# Mutating a nanobody against PqqD

The surface that this nanobody covered on coenzyme PQQ synthesis protein D (PqqD) from Cytobacillus firmus was mostly helical, with a short loop along one side. Hydrophobic side chains lay there beside charged and polar ones.

Target sequence: MESLRKETKIQINDDVYISRNDHNQLIILNLNTSMYFGLDSVGAVFWEYIKKHENVNAIINQLIQHFNVGEPIIRKDLENLVTQLKNKELVKIVN

Starting nanobody sequence: QVQLVESGGGLVQPGRSLRLSCAASGYDISLYYMAWYRQAPGKQRELVASISPLGSTDYADSVKGRFTISRDNGKNTVYLQMNSLKPEDTAVYYCNVGYGSYWGQGTQVTVSS

Predicted complex (target, then binder):
């Protein structure tokens, strides 16, 4: 599992394609490797904040506000998701 | 209306187990962070366990290894399995749906010889 520091950046890899359906579910595809990952509506919120914010600290703060829950469970969700996205070559970790 | 109903509390001896249930109505728990809190007399309400819609769980240090939170989305119900109970686990236990908006009425757990 990835341990994410506050200053760490999560960068979306080149040639990533995103498809969104009417139920706010995402398919995220690496066009070079054909690896992909599906996200439900909750995971889609995580993806949008990963895409939007500069570092892990900013991402976590927005997720805490969005879901109105404590940092430990949000951090576990983010670390689990980022690990899966990295394994599918959809994102990379930049320290 | 949104309702949370806790059950499964009682009086038990130290070392025994209880399973708490939180039945939800009026919304789909599969989309929310769910939690168990407890409050002992004269103390502040404290987080015991939480479960994420994405599958993650988190526990207070005092209950790690003894308590397990789980959910059954088909029954719209969250559970707290409490093993190896201690007198310091005595409290009213509350179910909470994320956003802090909805609470159950609580169920009393008393651990005493």
């Amino acid at each position: 599992m990835e341990s994410l520091r506050k200053e760490t950046k999560i960068q979306i890899n080149d040639d990533v394609y995103i498809s969104r359906n009417d139920h706010n579910q995402l398919i995220i595809l690496n066009l070079n490797t054909s690896m992909y990952f599906g996200l439900d509506s909750v995971g889609a919120v995580f993806w949008e904040y990963i895409k939007k914010h500069e570092n892990v600290n900013a991402i976590i703060n927005q997720l805490i506000q969005h879901f109105n829950v404590g940092e430990p469970i949000i951090r576990k969700d983010l670390e689990n998701l980022v690990t899966q996205l990295k394994n599918k070559e959809l994102v990379k970790i930049v320290n | 209306q949104v309702q949370l109903v806790e059950s499964g509390g009682g009086l038990v001896q130290p070392g025994r187990s209880l399973r708490l249930s939180c039945a939800a109505s009026g919304y789909d728990i599969s989309l929310y962070y769910m939690a168990w809190y407890r409050q002992a007399p004269g103390k502040q309400r404290e987080l015991v366990a939480s479960i994420s819609p994405l599958g993650s769980t988190d526990y207070a240090d005092s209950v790690k290894g003894r308590f397990t939170i789980s959910r059954d989305n088909g029954k719209n119900t969250v559970y707290l399995q409490m093993n190896s109970l201690k007198p310091e686990d005595t409290a009213v236990y509350y179910c909470n749906v994320g956003y802090g908006s909805y609470w159950g009425q609580g169920t009393q757990v008393t651990v005493s010889s």

Residues are numbered sequentially along each chain, without an antibody numbering scheme. All structures and mutational effects were computed, and none was measured in the laboratory.

In the starting model, all three of the nanobody's binding loops (CDRs) reached PqqD. Tyr33 in CDR1 lay against the target's Phe67, Val69, Ile73, Ile74 and Asp77. CDR2 covered target Val42, Phe46, Ile73, Lys76 and Asp77, while Tyr99 in CDR3 met target Phe67 and Asn68. This design served as the first running best.

## Step 1: S101N

Predicted affinity rose with S101N, which entered the running best. Ser101 in CDR3 had made no stable contact with PqqD, whereas asparagine grazed target Asn68. The longer polar side chain may have helped by reaching the target's loop, although so faint a contact is a thin explanation.

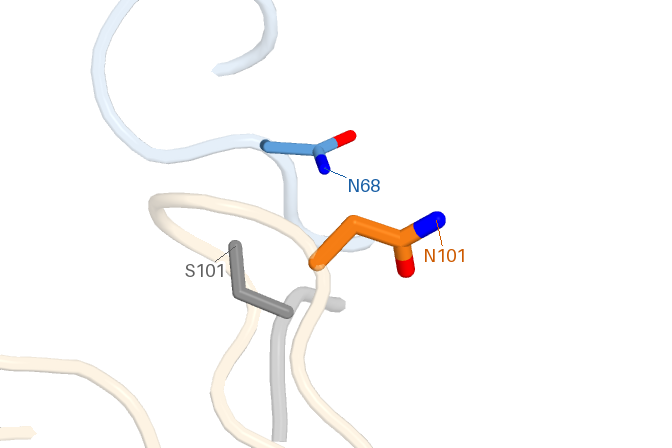
S101N beside target Asn68, with the old side chain in gray, the new one in orange and the target in blue. Dashes in these pictures mark polar contacts in a single prediction; the description keeps to bonds found in a majority of the models.

## Step 2: S52R, L54S and T57W

Together, S52R, L54S and T57W were predicted to diminish binding greatly, and the variant could not be placed reliably on PqqD. In the running best, CDR2's Ser52 touched target Ile73 and hydrogen-bonded to Asp77, Leu54 covered target Val42, Phe46 and Asp77, and Thr57 made a backbone hydrogen bond to target Lys76. Crowding or lost hydrophobic cover could have been responsible, but no single mutation could be blamed.

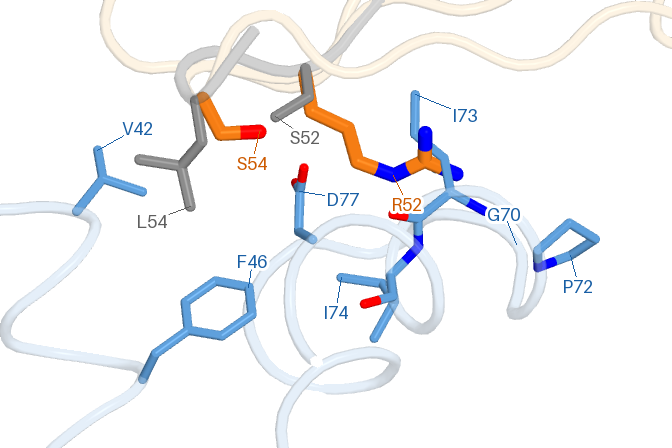
L54S and S52R laid onto the earlier design's pose, near target Val42, Phe46, Ile73 and Asp77.

## Step 3: L54R, D58W and N101Y

With L54R, D58W and N101Y, predicted affinity fell steeply, and no dependable model of the complex emerged. The set put a charge in place of the binder's hydrophobic Leu54, removed the acid through which Asp58 formed a salt bridge with target Lys76, and enlarged the residue beside target Asn68. Any of these might have contributed.

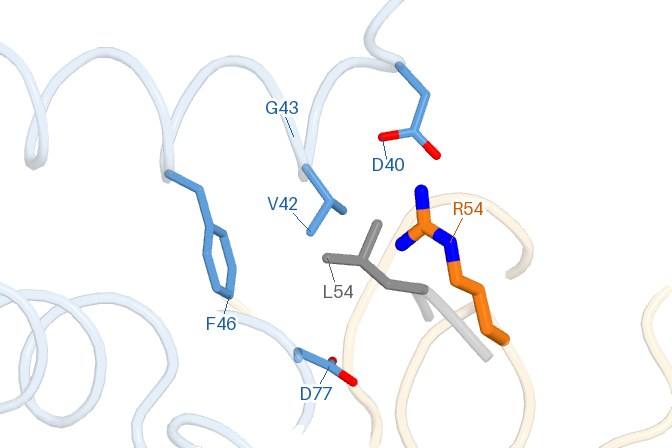
L54R with target Asp40, Val42, Phe46 and Asp77.

## Step 4: I29V, S56T and N101S

The combination of I29V, S56T and N101S sharply lowered predicted affinity and left the binding mode uncertain. Binder Ile29 had no lasting target contact, while Ser56 had hydrogen-bonded to target Asp77 and Asn80. Threonine keeps the hydroxyl, but its extra methyl may have disturbed that geometry, and N101S undid the earlier gain. Even conservative mutations could be costly together.

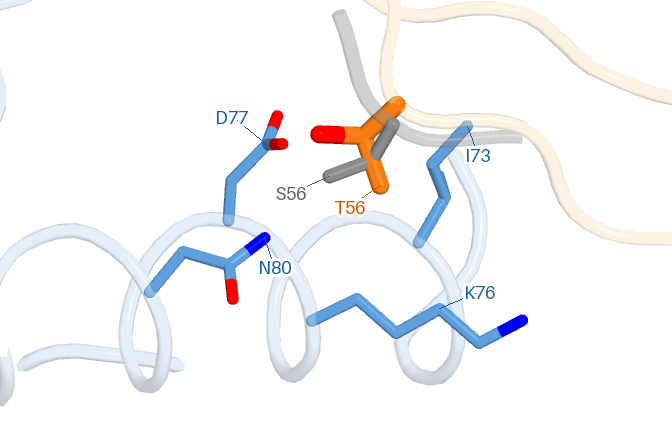
S56T superimposed on the earlier design's pose, with target Lys76, Asp77 and Asn80.

## Step 5: G100D

G100D was predicted to boost binding and joined S101N in the running best. Neither glycine nor aspartate at this CDR3 position touched PqqD consistently, so contacts did not explain the gain. Replacing glycine restricts the backbone, which may have favored a useful loop shape.

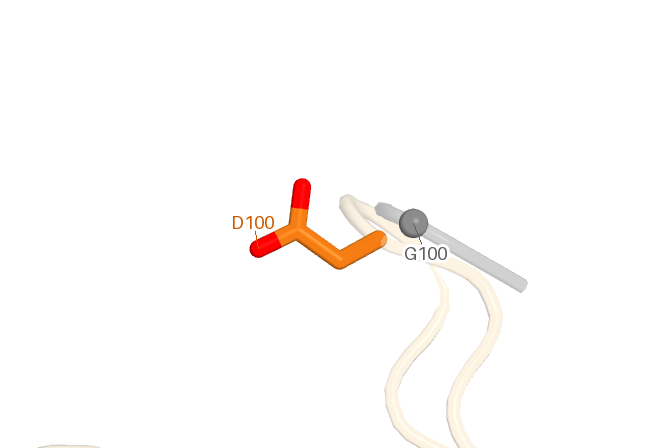
G100D, with no target residue close enough to be drawn.

## Step 6: Y99F

Predicted affinity fell with Y99F. By now, binder Tyr99 rested against target His66 and shared a backbone-to-backbone hydrogen bond with Phe67. Phenylalanine only brushed His66, Phe67 and Asn68, and binder Ser56 lost its hydrogen bond to target Asn80. Removing the hydroxyl may have shifted how the loop sat, even though the bond to Phe67 had not involved that group.

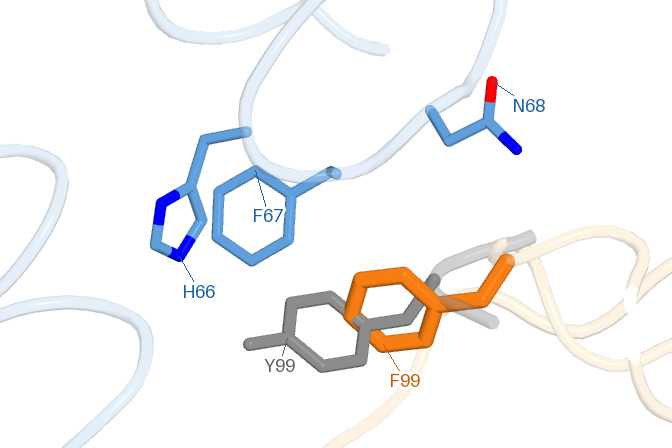
Y99F beside target His66, Phe67 and Asn68.

## Step 7: S50W

S50W diminished predicted binding. Ser50 in CDR2 had scarcely reached target Ile73, and tryptophan made fuller contact with it. However, binder Ser52 lost its own contact with Ile73, and Tyr99 gave up target His66 and the backbone bond to Phe67 while gaining Gly70. The large ring apparently won its place at the expense of the wider fit.

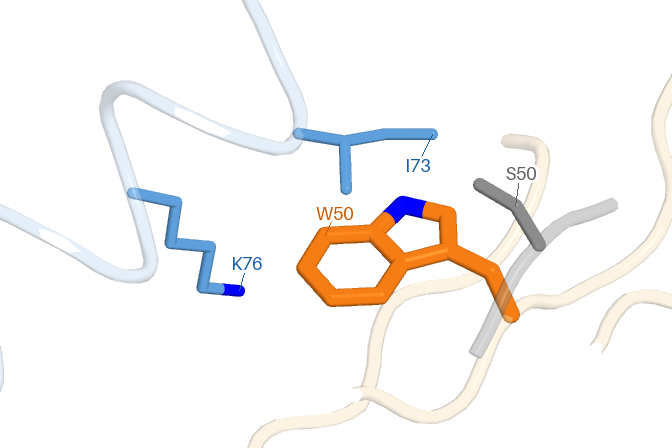
S50W with target Ile73 and Lys76.

## Step 8: L54R

On its own, L54R was predicted to diminish binding. Arginine formed a salt bridge with target Asp40 and still touched Asp77, but leucine's contacts with Val42 and Phe46 disappeared. Binder Tyr99 also exchanged target His66 and Phe67 for Val69 and Gly70. A new charge pair seemed a poor trade for covering the hydrophobic patch.

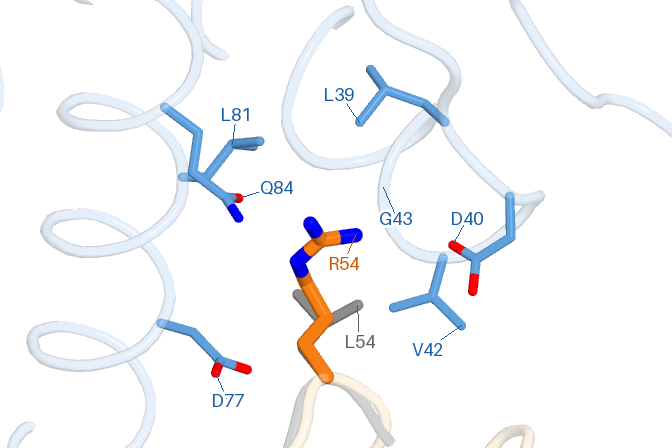
L54R among target Asp40, Val42, Asp77 and their neighbors.

## Step 9: S50T, L54I and D58S

A large fall in predicted affinity followed S50T, L54I and D58S, with no trustworthy placement of the nanobody. The mutations added a methyl near target Ile73, reshaped the side chain covering Val42 and Phe46, and removed the charge paired with Lys76. Isoleucine branches closer to the backbone than leucine and might have fitted less well, but its effect was not isolated.

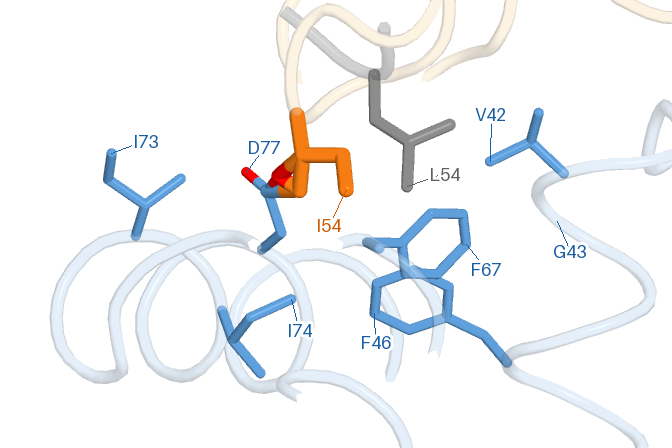
L54I with target Val42, Phe46, Phe67 and Asp77.

## Step 10: S56N

S56N lowered predicted affinity. Like serine, the asparagine hydrogen-bonded to target Asp77 and Asn80, and it additionally leaned on Lys76. These contacts did not account for the decline, a reminder that an added contact need not improve a design.

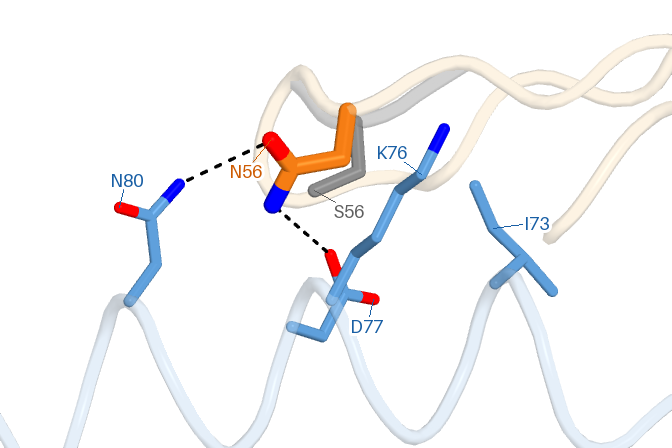
S56N near target Lys76, Asp77 and Asn80.

## Step 11: S50F, P53M and T57E

Predicted binding dropped heavily with S50F, P53M and T57E, and the complex could not be modelled with confidence. The original CDR2 residues had met target Ile73, Val42 and Lys76, respectively, the last through a backbone hydrogen bond. Bulk at position 50, as in step 7, and the loss of proline's rigidity were both plausible causes.

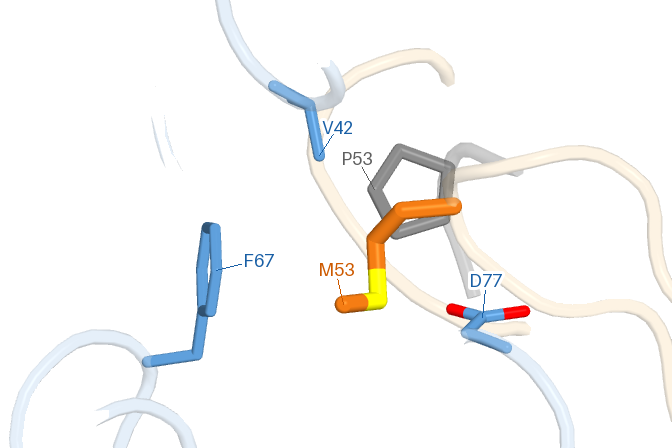
P53M with target Val42, Phe67 and Asp77.

## Step 12: P53W

P53W alone was predicted to diminish binding severely, leaving no reliable bound arrangement. Binder Pro53 had sat against target Val42. Proline is compact and constrains the backbone, so tryptophan may have both crowded the site and altered the CDR2 turn that presented Ser52 and Leu54.

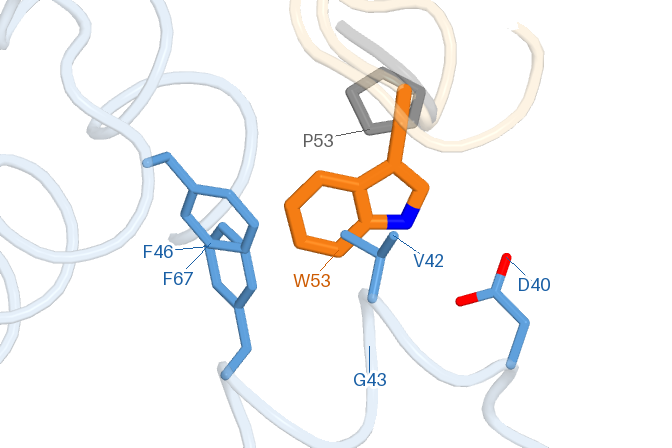
P53W overlaid on the earlier design's pose, near target Asp40, Val42, Phe46 and Phe67.

## Step 13: G98I

With G98I, predicted affinity fell. Gly98 in CDR3 had made a backbone hydrogen bond to target Asn68, and isoleucine instead pressed against Val69. Binder Tyr33 lost its close fit with target Ile74 and Asp77, and Tyr99 moved from target His66 to Asn68. Although binder Ser56 gained interactions with target Lys76 and Asp77, the added bulk seemed to displace more valuable contacts.

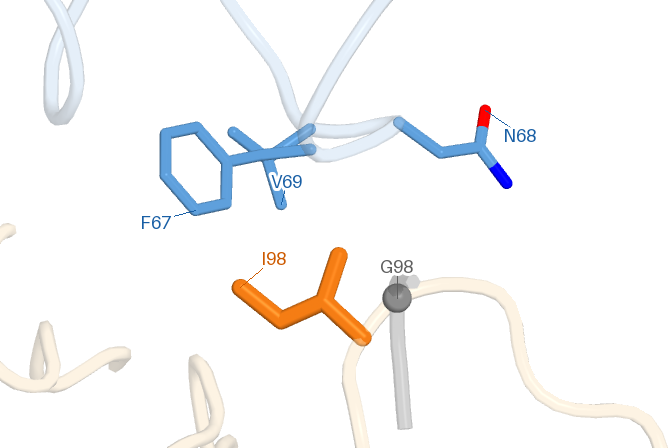
G98I beside target Phe67, Asn68 and Val69.

## Step 14: Y33D, Y99T and N101S

Combining Y33D, Y99T and N101S greatly diminished predicted binding, and the nanobody's position became uncertain. The binder lost the aromatic ring that had covered target Phe67, Val69, Ile73 and Ile74, as well as the ring against His66. An aspartate at position 33 might also have repelled target Asp77, though the individual effects could not be separated.

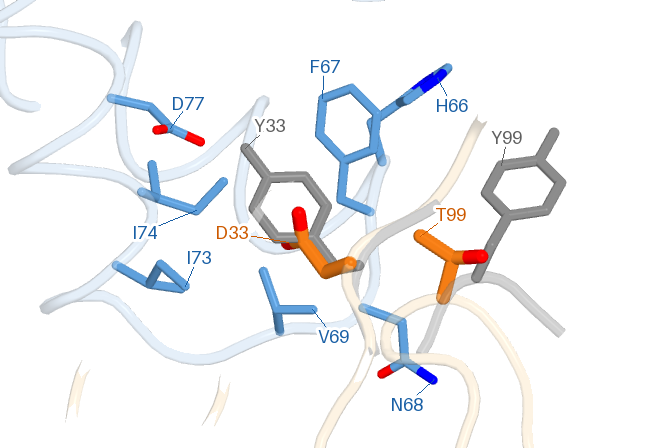
Y33D and Y99T laid onto the earlier design's pose, with target His66, Phe67, Val69, Ile73, Ile74 and Asp77.

## Step 15: D58I

D58I raised predicted affinity and was carried forward with S101N and G100D. Binder Asp58 had formed a salt bridge with target Lys76. Isoleucine instead nestled against Pro72 and Ile73, while binder Ser56 picked up contact with Lys76. Exposed salt bridges compete with water and often contribute little, so covering nonpolar surface was probably worth more here.

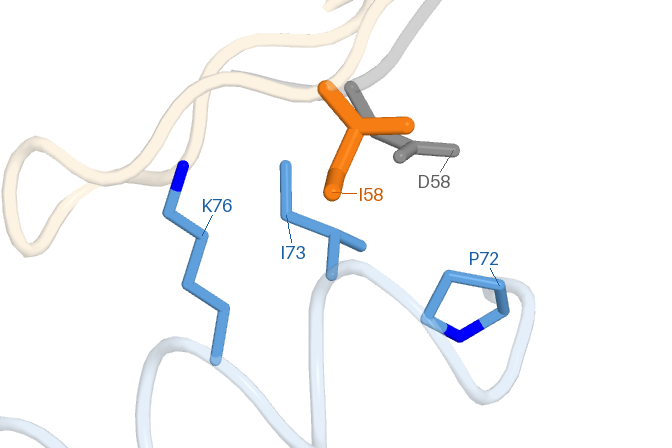
D58I with target Pro72, Ile73 and Lys76.

## Step 16: Y33I

Predicted affinity plunged with Y33I, and no convincing complex was obtained. Binder Tyr33 had spanned target Phe67, Val69, Ile73 and Ile74 while hydrogen-bonding to Asp77. Isoleucine offers neither a broad ring nor a hydroxyl, which suggested that hydrophobicity alone was insufficient at this position.

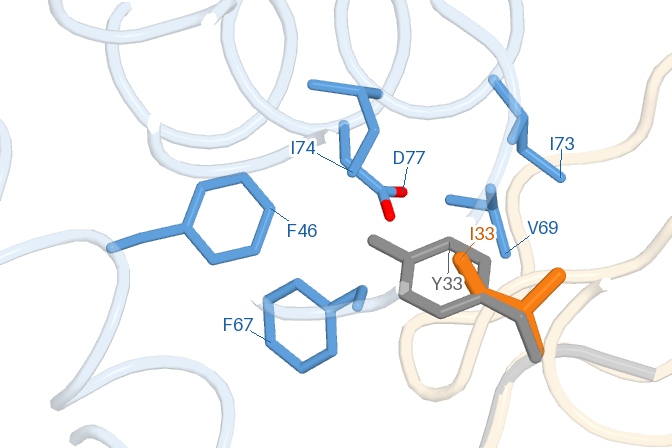
Y33I placed on the earlier design's pose, among target Phe67, Val69, Ile73, Ile74 and Asp77.

## Step 17: L31S, I51L and Y99K

L31S, I51L and Y99K were together predicted to boost binding, and all three entered the running best. Before and after, binder position 31 only skimmed target Ser41 and Val42, and position 51 only skimmed Ile73. Tyr99 had by this stage retained just glancing contact with target His66, Phe67 and Asn68. Lysine hydrogen-bonded to the His66 backbone and restored the backbone-to-backbone bond with Phe67. Its flexible, amine-tipped side chain may suit exposed backbone oxygens at a helix end, but the gain belonged to the set as a whole.

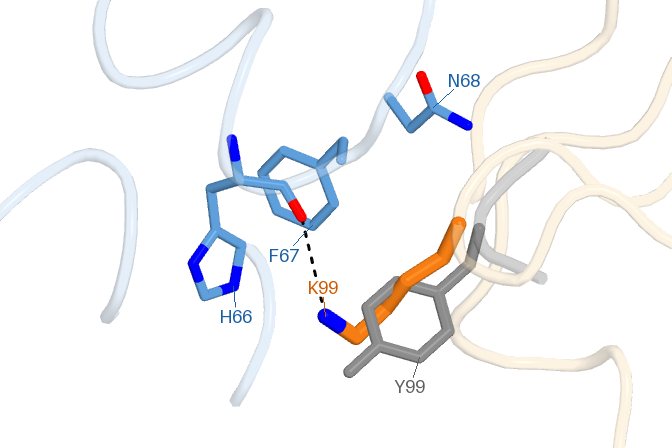
Y99K beside target His66, Phe67 and Asn68.

## Step 18: S56N

Tried on this running best, S56N left predicted affinity essentially unchanged, and serine was retained. Both residues touched target Lys76 and hydrogen-bonded to Asp77, but asparagine lacked serine's bond to Asn80. The contrast with step 10 suggested that the mutation's effect depended on the surrounding sequence.

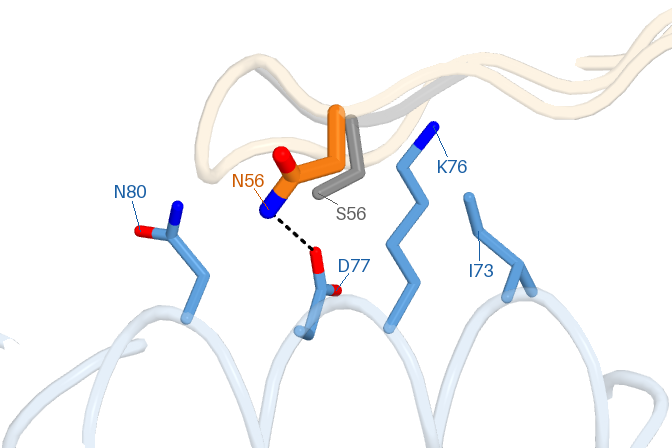
S56N with target Ile73, Lys76, Asp77 and Asn80.

## The resulting design: L31S, I51L, D58I, Y99K, G100D and S101N

The overall best was the design from step 17. Its predicted affinity was far above that of the starting nanobody, and its interface was modelled with confidence.

Final nanobody sequence: QVQLVESGGGLVQPGRSLRLSCAASGYDISSYYMAWYRQAPGKQRELVASLSPLGSTIYADSVKGRFTISRDNGKNTVYLQMNSLKPEDTAVYYCNVGKDNYWGQGTQVTVSS

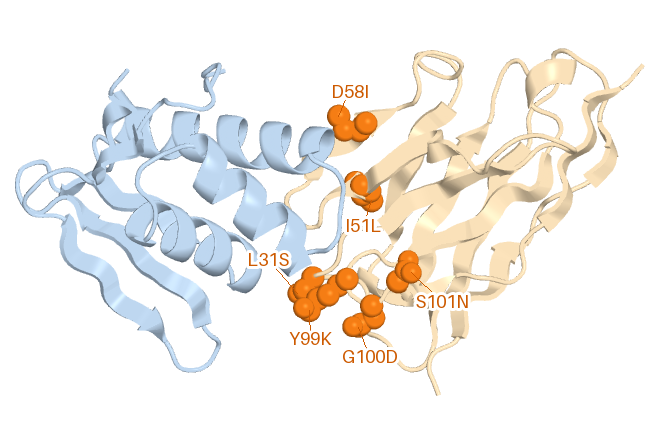
The whole final complex, with PqqD in pale blue, the nanobody in pale orange and the side chains that differ from the start as orange spheres.

## What the predictions favored against PqqD

The predictions favored tyrosine at binder position 33, where one side chain could cover the target's Phe67, Val69, Ile73 and Ile74 and also hydrogen-bond to Asp77. In CDR2, they favored compact Pro53 against target Val42 and hydrophobic Leu54 over Val42 and Phe46. The small hydroxyl-bearing Ser52 and Ser56 supplied further hydrogen bonds to target Asp77, although Ser52 was never mutated alone. At binder position 58, an aliphatic side chain against target Pro72 and Ile73 was preferred to an acid paired with Lys76.

In CDR3, the favored interface relied on backbone hydrogen bonds along target His66, Phe67 and Asn68. Glycine suited binder position 98, and aspartate and asparagine helped at 100 and 101 despite little or no direct contact. Lysine at 99 was supported only in the company of L31S and I51L.

The predictions argued against bulky residues at binder positions 50, 53 and 98, arginine at 54, phenylalanine at 99 and the replacement of Tyr33. A new salt bridge or hydrophobic contact tended not to pay when it came with the loss of established contacts elsewhere in the interface.